Substitutions in a minibinder designed against a Rosoideae SKP1-like protein

The target was a SKP1-like protein from Rosoideae: MSKVVRLRSSNNEVFEAAECMITMSKTIRTMINRFQDDQVVIIPLERVDSKTLATVREWCENHVTKSTQKQHQFVEGLDVDVLLHLLNTANYLDMKELGDHMREAIAERAQRKALEEIDPRSFHATVF

The starting design was an 89-residue minibinder: MSERLSREEKRRRAAEVYERHRADYPQPGLSIPDQIDRLLARVERRDPARAARGYRIFDRELDRLGDDPRELDARFLRLLIRITRAPRS

In silico complex, binder last:
């Protein structure tokens, strides 16, 4: 039985850290190791609000269960500004896999939008 | 650095940052700065004023590279998103 780990968000909400988040975040793991003697550890994450942490938790759960279609649908449902915020959060929490996914998702969405706006067939096809 | 560099040379300096960090931060395919350059070339054919503004911002960002590829990608992805958004009236 590992120690109890809790996360405190930038808006001061505290909740238990999911194991998947601990596994995937080098920043969280490093902070846990600083409190080796404590039975209860509260890790302050001053740059991440509770809504963002909940979003990261869901991403992590989909990732560790290898739910590829569910993960794709989850990420496609997020606004691109949220994806960019998650990229910055991944950099803060040192979550490589999340960062890689956000970088690729943002770039793919931008390319898709550019094709819709500047594709000559797309331009002509919508004229009636 | 305040030297008068072409955008191509500035992009090459960005590639050097990514190369120094390839082991920890691999780039699978075109870098984000290279994707921006391709996108701006396509935008220029349809909306030269929009492309010109994008190129000015791109040049400015290329002048502030630093040595952190994660921060570089975040900055350049923000620009990529801006370029693809519908123009404000």

All structures were predicted, and all changes in binding were computed from them rather than measured.

The first trial combined p.Arg46Ile in the binder's second helix with p.Pro87Leu in its terminal loop, and predicted binding was weaker. Arg46 had lain against target Ile118 and Pro120 and hydrogen-bonded to the Ile118 backbone, whereas isoleucine only grazed Ile118. Leu87 met target Ala114, but the binder shifted and its Tyr25 lost a hydrogen bond to target Arg103. The new packing apparently did not offset the lost bonds, and the starting design remained the baseline.

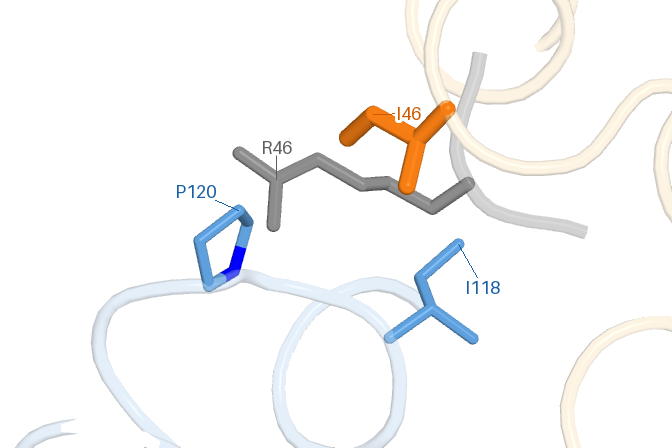
The p.Arg46Ile site, with the old binder laid onto the new pose, the old side chain gray, the new one orange, and target Ile118 and Pro120 blue. Dashes in these pictures mark polar contacts in a single prediction; the description keeps to bonds found in a majority of the models.

In the second trial, p.Ala74Glu and p.Phe76Tyr, both in the fourth helix, ranked far worse. Ala74 had sat loosely beside target Leu84, Leu87 and Asn88, while Phe76 had no regular partner. The variant could not be placed reliably on the target, leaving the cause unresolved.

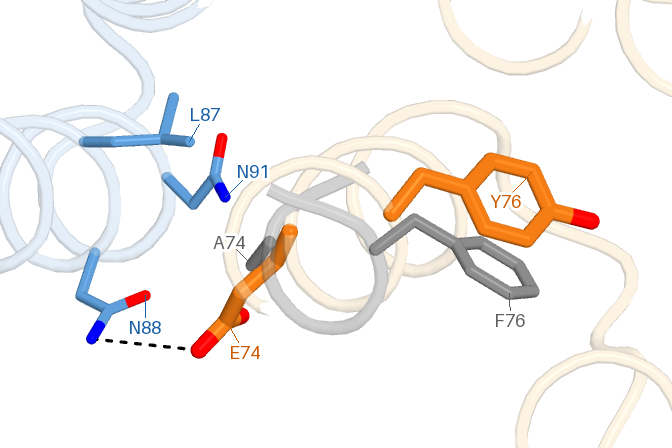
The p.Ala74Glu and p.Phe76Tyr sites with target Leu87, Asn88 and Asn91.

The third trial joined p.Ala74Glu to p.Lys10Arg and p.Pro87Leu, giving a large predicted loss. Binder position 10 stayed off the interface, and Glu74 and Leu87 merely brushed target Asn88 and Ala114, respectively. The second helix gained some packing, while binder Arg85 lost its salt bridge to target Asp81. These changes did not readily explain so large a loss.

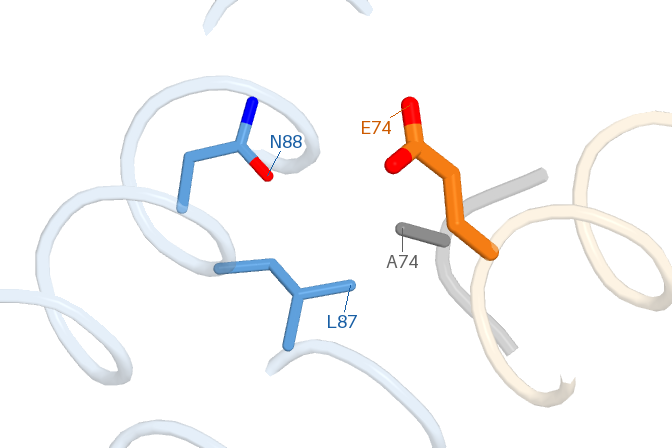
The p.Ala74Glu site with target Leu87 and Asn88.

The fourth trial, p.Ile81Val in the fourth helix with p.Arg85Glu just beyond it, was computed to be favorable. The smaller valine kept nonpolar contact with target Val80 and Leu84 but no longer reached Ile106. Glu85 gave up the bridge to target Asp81 and lightly touched Lys113. A negative charge near that lysine may have helped, although the contacts offered no clear explanation. Both substitutions entered the baseline.

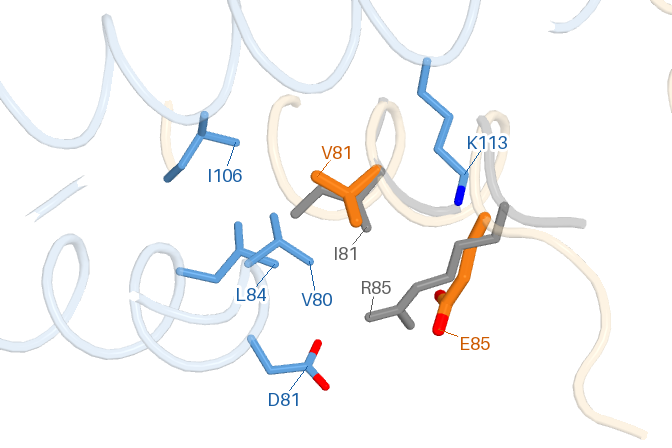
The p.Ile81Val and p.Arg85Glu sites with target Val80, Asp81, Leu84, Ile106 and Lys113.

With p.Arg46Met and p.Leu77Glu, the fifth trial's design was much less likely to bind, by the model. Leu77, in the fourth helix, had nestled against target Arg103, Ile106 and Ala107, and baseline Arg46 had bonded to the backbone of target Glu117. No dependable complex emerged. Burying a carboxylate in place of leucine was plausibly costly, though methionine also lacked arginine's hydrogen-bond donors.

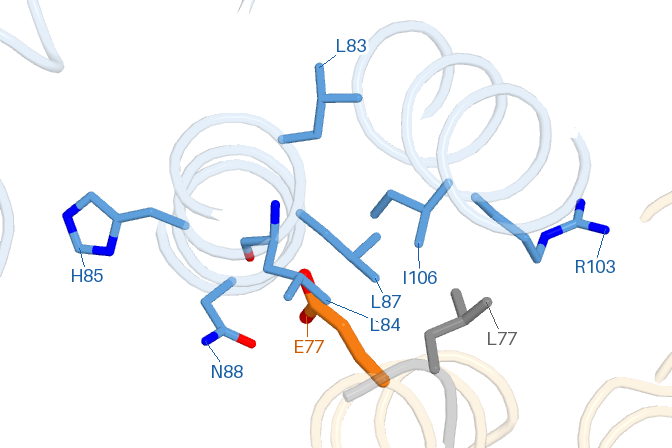
The p.Leu77Glu site, with the variant laid onto the earlier pose, near target Leu84, Leu87, Arg103 and Ile106.

The sixth trial introduced p.Gln35Asn, p.Leu39Ser and p.Leu77Ala, and predicted binding was much weaker. From the second helix, Gln35 had hydrogen-bonded to target Gln111 and Leu39 had rested on target Ala114. Each substitution shortened a side chain, and the binding mode became uncertain, perhaps because both contacting helices lost hydrophobic surface.

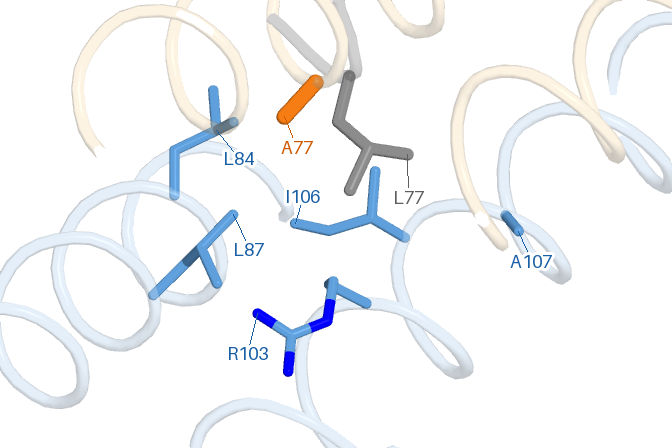
The p.Leu77Ala site with target Arg103, Ile106 and Ala107.

In the seventh trial, p.Asp73Glu, p.Arg78Trp and p.Glu85Ile ranked far worse. In the fourth helix, Asp73 had formed a salt bridge with target Arg103 and Arg78 had leaned on target Leu84, while loop residue Glu85 was peripheral. Without a trustworthy structure, the effects of a longer acid, a bulky ring and a lost charge could not be separated.

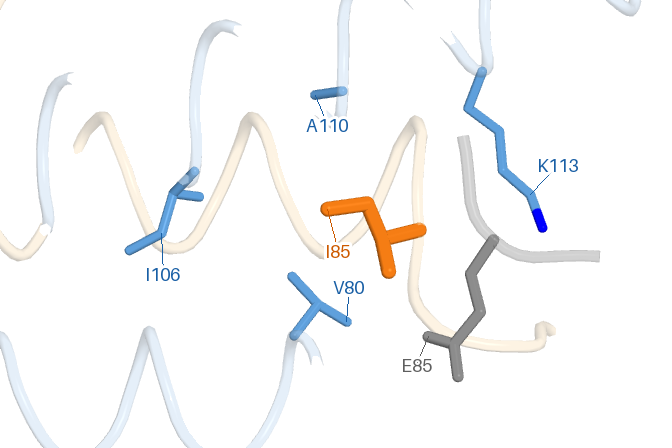
The p.Glu85Ile site, with the variant laid onto the earlier pose, near target Val80, Ile106, Ala110 and Lys113.

The eighth trial paired p.Ala74Ser with p.Leu77Trp and was computed to be highly unfavorable. Baseline Ala74 had contacted target Leu87, and the variant found no convincing placement. Tryptophan may have been too large for leucine's space beside target Ile106 and Ala107, although the polar serine could also have contributed.

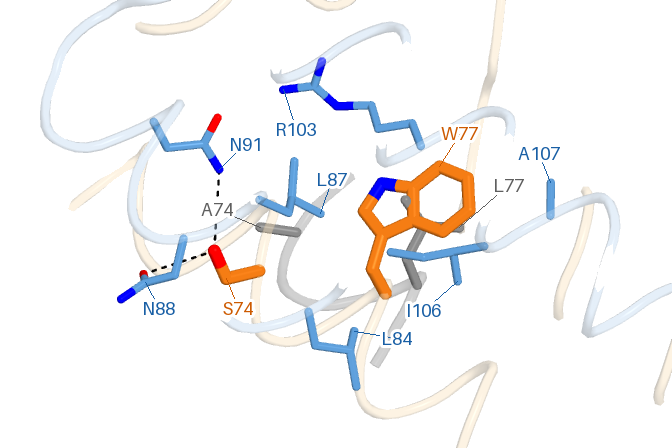
The p.Leu77Trp and p.Ala74Ser sites with target Leu87, Arg103, Ile106 and Ala107.

The ninth trial brought together p.Ile32Tyr, p.Arg46Ile and p.Ala74Glu, for a predicted gain. In the second helix, Ile32 had scarcely reached target Ala107, whereas tyrosine lay against target Arg103, a residue well suited to an aromatic partner. Ile46 kept contact with target Ile118 without arginine's hydrogen bond. Glu74 fitted against target Leu87 and Asn88 and hydrogen-bonded to the latter, while binder Gln35 lost its bond to target Gln111. Ile46 and Glu74 had both appeared in poorer variants, so their value probably depended on the surrounding sequence. All three substitutions were carried into the baseline.

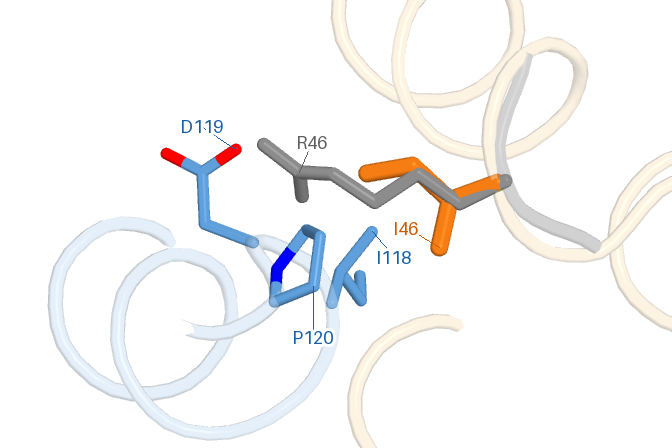
The p.Arg46Ile site, with the old binder laid onto the new pose, near target Ile118, Asp119 and Pro120.

In the tenth trial, p.Gln35Met and p.Val81Trp left predicted binding about the same. Tryptophan kept valine's contact with target Val80 and extended to Arg109, Ala110 and Lys113, while Met35 made no lasting contact. However, binder Arg70 lost a salt bridge to target Asp94, and binder Leu80 and Thr84 lost some packing. The changes may have cancelled out, and the baseline was retained.

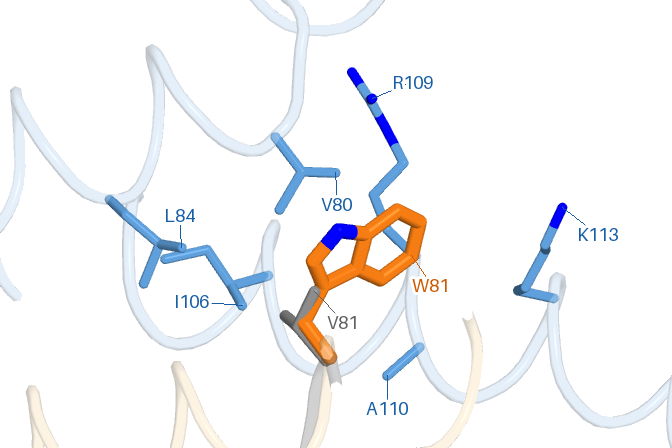
The p.Val81Trp site with target Val80, Arg109, Ala110 and Lys113.

The eleventh trial, p.Tyr25Phe with p.Tyr32Leu, ranked far worse. Both tyrosines had pressed against target Arg103, with Tyr25 also hydrogen-bonding to it from a loop, and their replacements hardly touched it. Removing the hydroxyl from one and the ring from the other probably loosened the hold on this arginine.

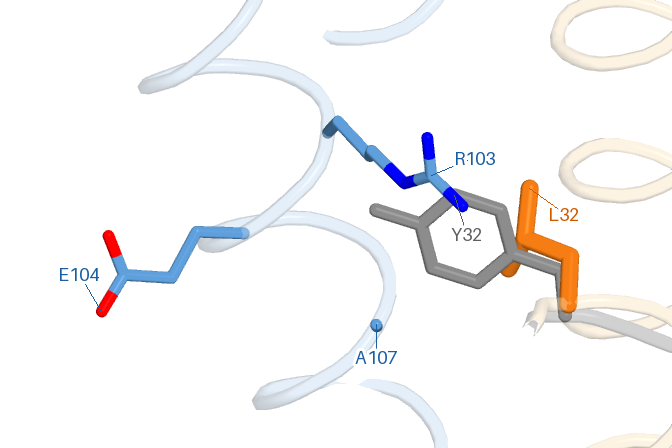
The p.Tyr32Leu site with target Arg103, Glu104 and Ala107.

For the twelfth trial, p.Ser31Gly, p.Tyr32Ile and p.Asp37Gln, predicted binding was much weaker. Ile32 traded tyrosine's contact with target Arg103 for a glancing one with Ala107, and a salt bridge gained between binder Arg50 and target Glu117 did not compensate. Binder positions 31 and 37 had no stable target contact before or after, which pointed to the lost ring, although effects on the fold remained possible.

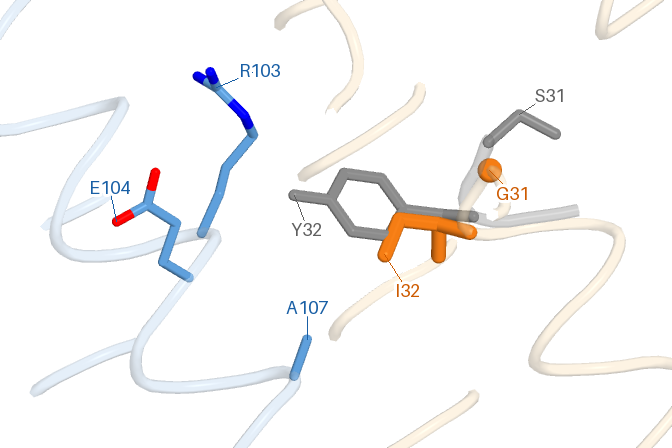
The p.Tyr32Ile and p.Ser31Gly sites with target Arg103, Glu104 and Ala107.

The thirteenth trial combined p.Ser31Ala, p.Tyr32Ile and p.Arg70Glu and produced a large predicted loss. Neither Ala31 nor Ile32 engaged the target. In the fourth helix, Glu70 still met target Asn91 but lost arginine's salt bridge to Asp94, which it might instead have repelled. Binder Glu74 also lost its packing against target Asn88.

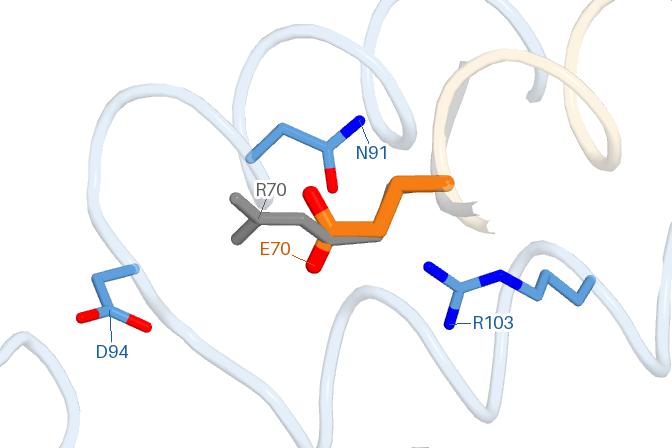
The p.Arg70Glu site with target Asn91, Asp94 and Arg103.

In the fourteenth trial, p.Tyr32Ile, p.Val43Ile and p.Arg70Glu were computed to be strongly unfavorable. Ile43, in the second helix, contacted target Ile118 as valine had. The ring on target Arg103 and the bridge to Asp94 were again missing, and contacts gained with target Lys96, Gln111 and Ala114 did not make up the difference. Because p.Arg70Glu appeared only alongside p.Tyr32Ile, its own cost was unknown.

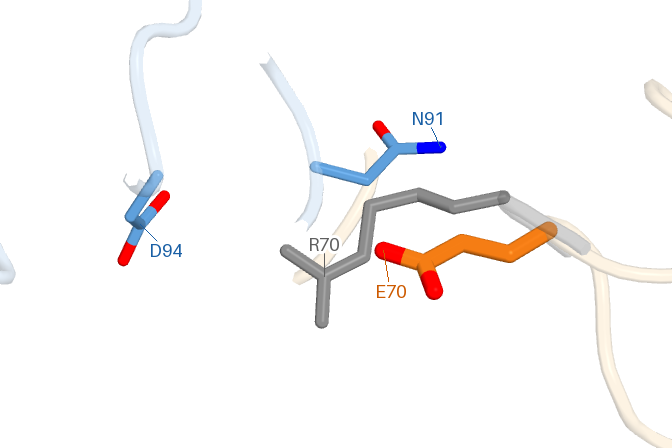
The p.Arg70Glu site with target Asn91 and Asp94.

The fifteenth trial's p.Ile46Val, p.Glu74Leu and p.Leu80Val made binding much less likely, by the model. No reliable arrangement was found. Leucine could not reproduce the hydrogen bond to target Asn88, and the shorter valines may have fitted less closely, Val46 against target Ile118 and Val80 against target Ala107 and Ala110.

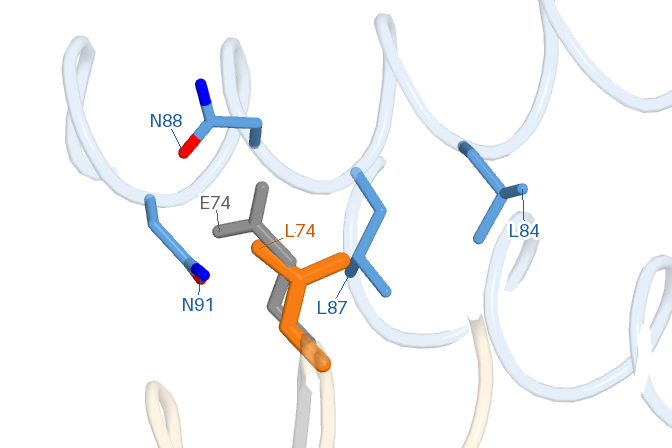
The p.Glu74Leu site with target Leu84, Leu87, Asn88 and Asn91.

The sixteenth trial, comprising p.Tyr32Phe, p.Glu74Tyr and p.Leu77Asn, ranked far worse. The complex was too uncertain for contacts to be read. Phenylalanine preserved a ring at binder position 32, so the likelier causes were a bulky tyrosine beside target Asn88 and a polar amide facing target Ile106 and Ala107.

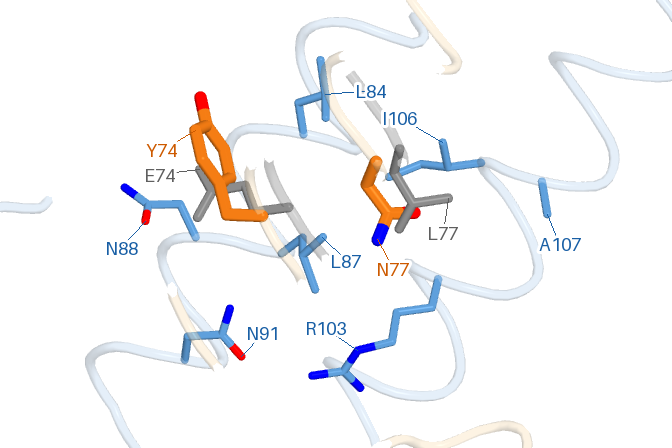
The p.Leu77Asn and p.Glu74Tyr sites with target Leu87, Asn88, Ile106 and Ala107.

In the seventeenth trial, p.Tyr25Arg and p.Tyr32Glu greatly weakened predicted binding. Both aromatic partners of target Arg103 were removed, and no credible pose remained. Glutamate could in principle have paired with that arginine, but with a potentially repulsive Arg25 added to the binder, charge did not appear to replace ring packing.

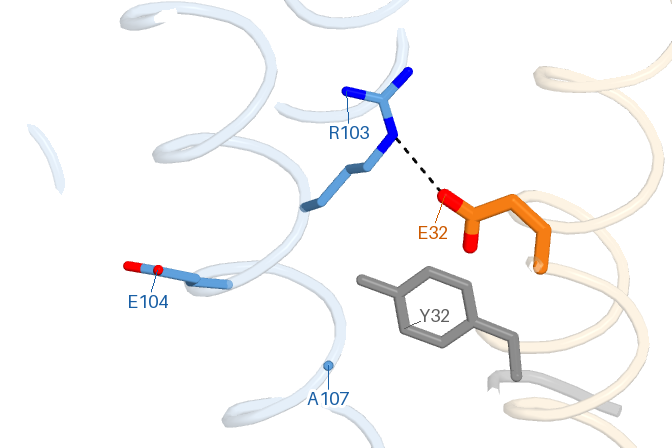
The p.Tyr32Glu site with target Arg103, Glu104 and Ala107.

The eighteenth trial introduced p.Arg50Thr, p.Leu77Val and p.Ile83Phe, with a large predicted loss. Arg50 in the third helix and Ile83 in the fourth had only skimmed the region of target Ile118, whereas Leu77 had been firmly seated. The binder could not be positioned with confidence, possibly because the short, beta-branched valine filled leucine's place poorly.

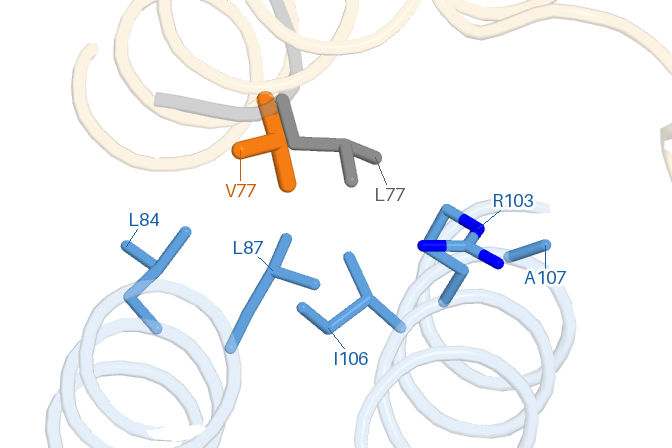
The p.Leu77Val site with target Arg103, Ile106 and Ala107.

In the nineteenth trial, p.Pro26Gly, p.Tyr32Ile and p.Glu74Arg were computed to be very unfavorable. Loop residue Gly26 made only faint contact with target Lys96 and Arg103, and Ile32 again failed to pack against Arg103. Arg74 lost glutamate's packing and its hydrogen bond to target Asn88, and binder Arg78 came away from target Leu84. Weakening both patches probably accounted for the result.

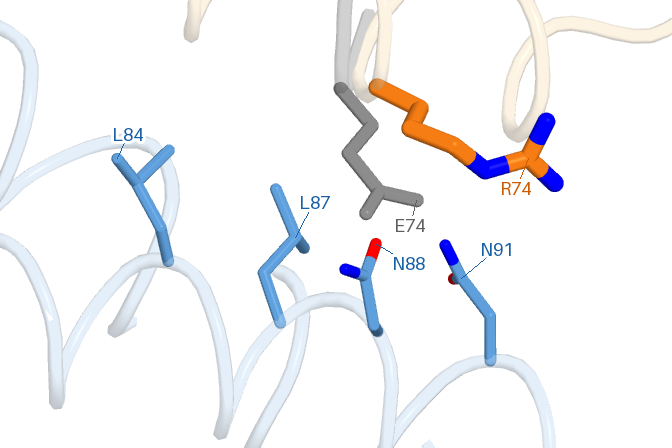
The p.Glu74Arg site with target Leu84, Leu87, Asn88 and Asn91.

The best design was that of the ninth trial, which carried p.Ile32Tyr, p.Arg46Ile, p.Ala74Glu, p.Ile81Val and p.Arg85Glu. It ranked far better than the start and had a confidently predicted interface.

Its sequence was: MSERLSREEKRRRAAEVYERHRADYPQPGLSYPDQIDRLLARVERIDPARAARGYRIFDRELDRLGDDPRELDERFLRLLVRITEAPRS

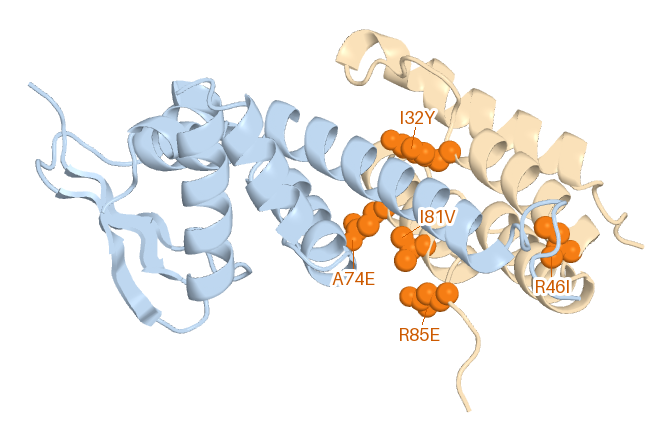
The final complex, with the target pale blue, the binder pale orange and side chains differing from the start as orange spheres.

Overall, the predictions favored a hydrophobic face on the binder's fourth helix, with Leu77 against target Arg103, Ile106 and Ala107, Leu80 and Thr84 around target Ala110, and Val81 against target Val80. They favored surrounding target Arg103 with tyrosines at binder positions 25 and 32 and an aspartate at 73. Alongside, binder Arg70 paired with target Asp94, and Glu74, in this background, hydrogen-bonded to target Asn88. On the second helix, nonpolar Val43 and Ile46 covered target Ile118 while Arg42 bridged to target Asp119.

Binder position 81 accommodated even tryptophan, though without a net predicted gain. The predictions disfavored variants that made Leu77 smaller, bulkier or polar, replaced the tyrosines at 25 or 32, reversed the charge of Arg70, or exchanged Glu74 once its hydrogen bond had formed. Since every trial changed several residues, these preferences were inferred from recurring patterns rather than isolated effects.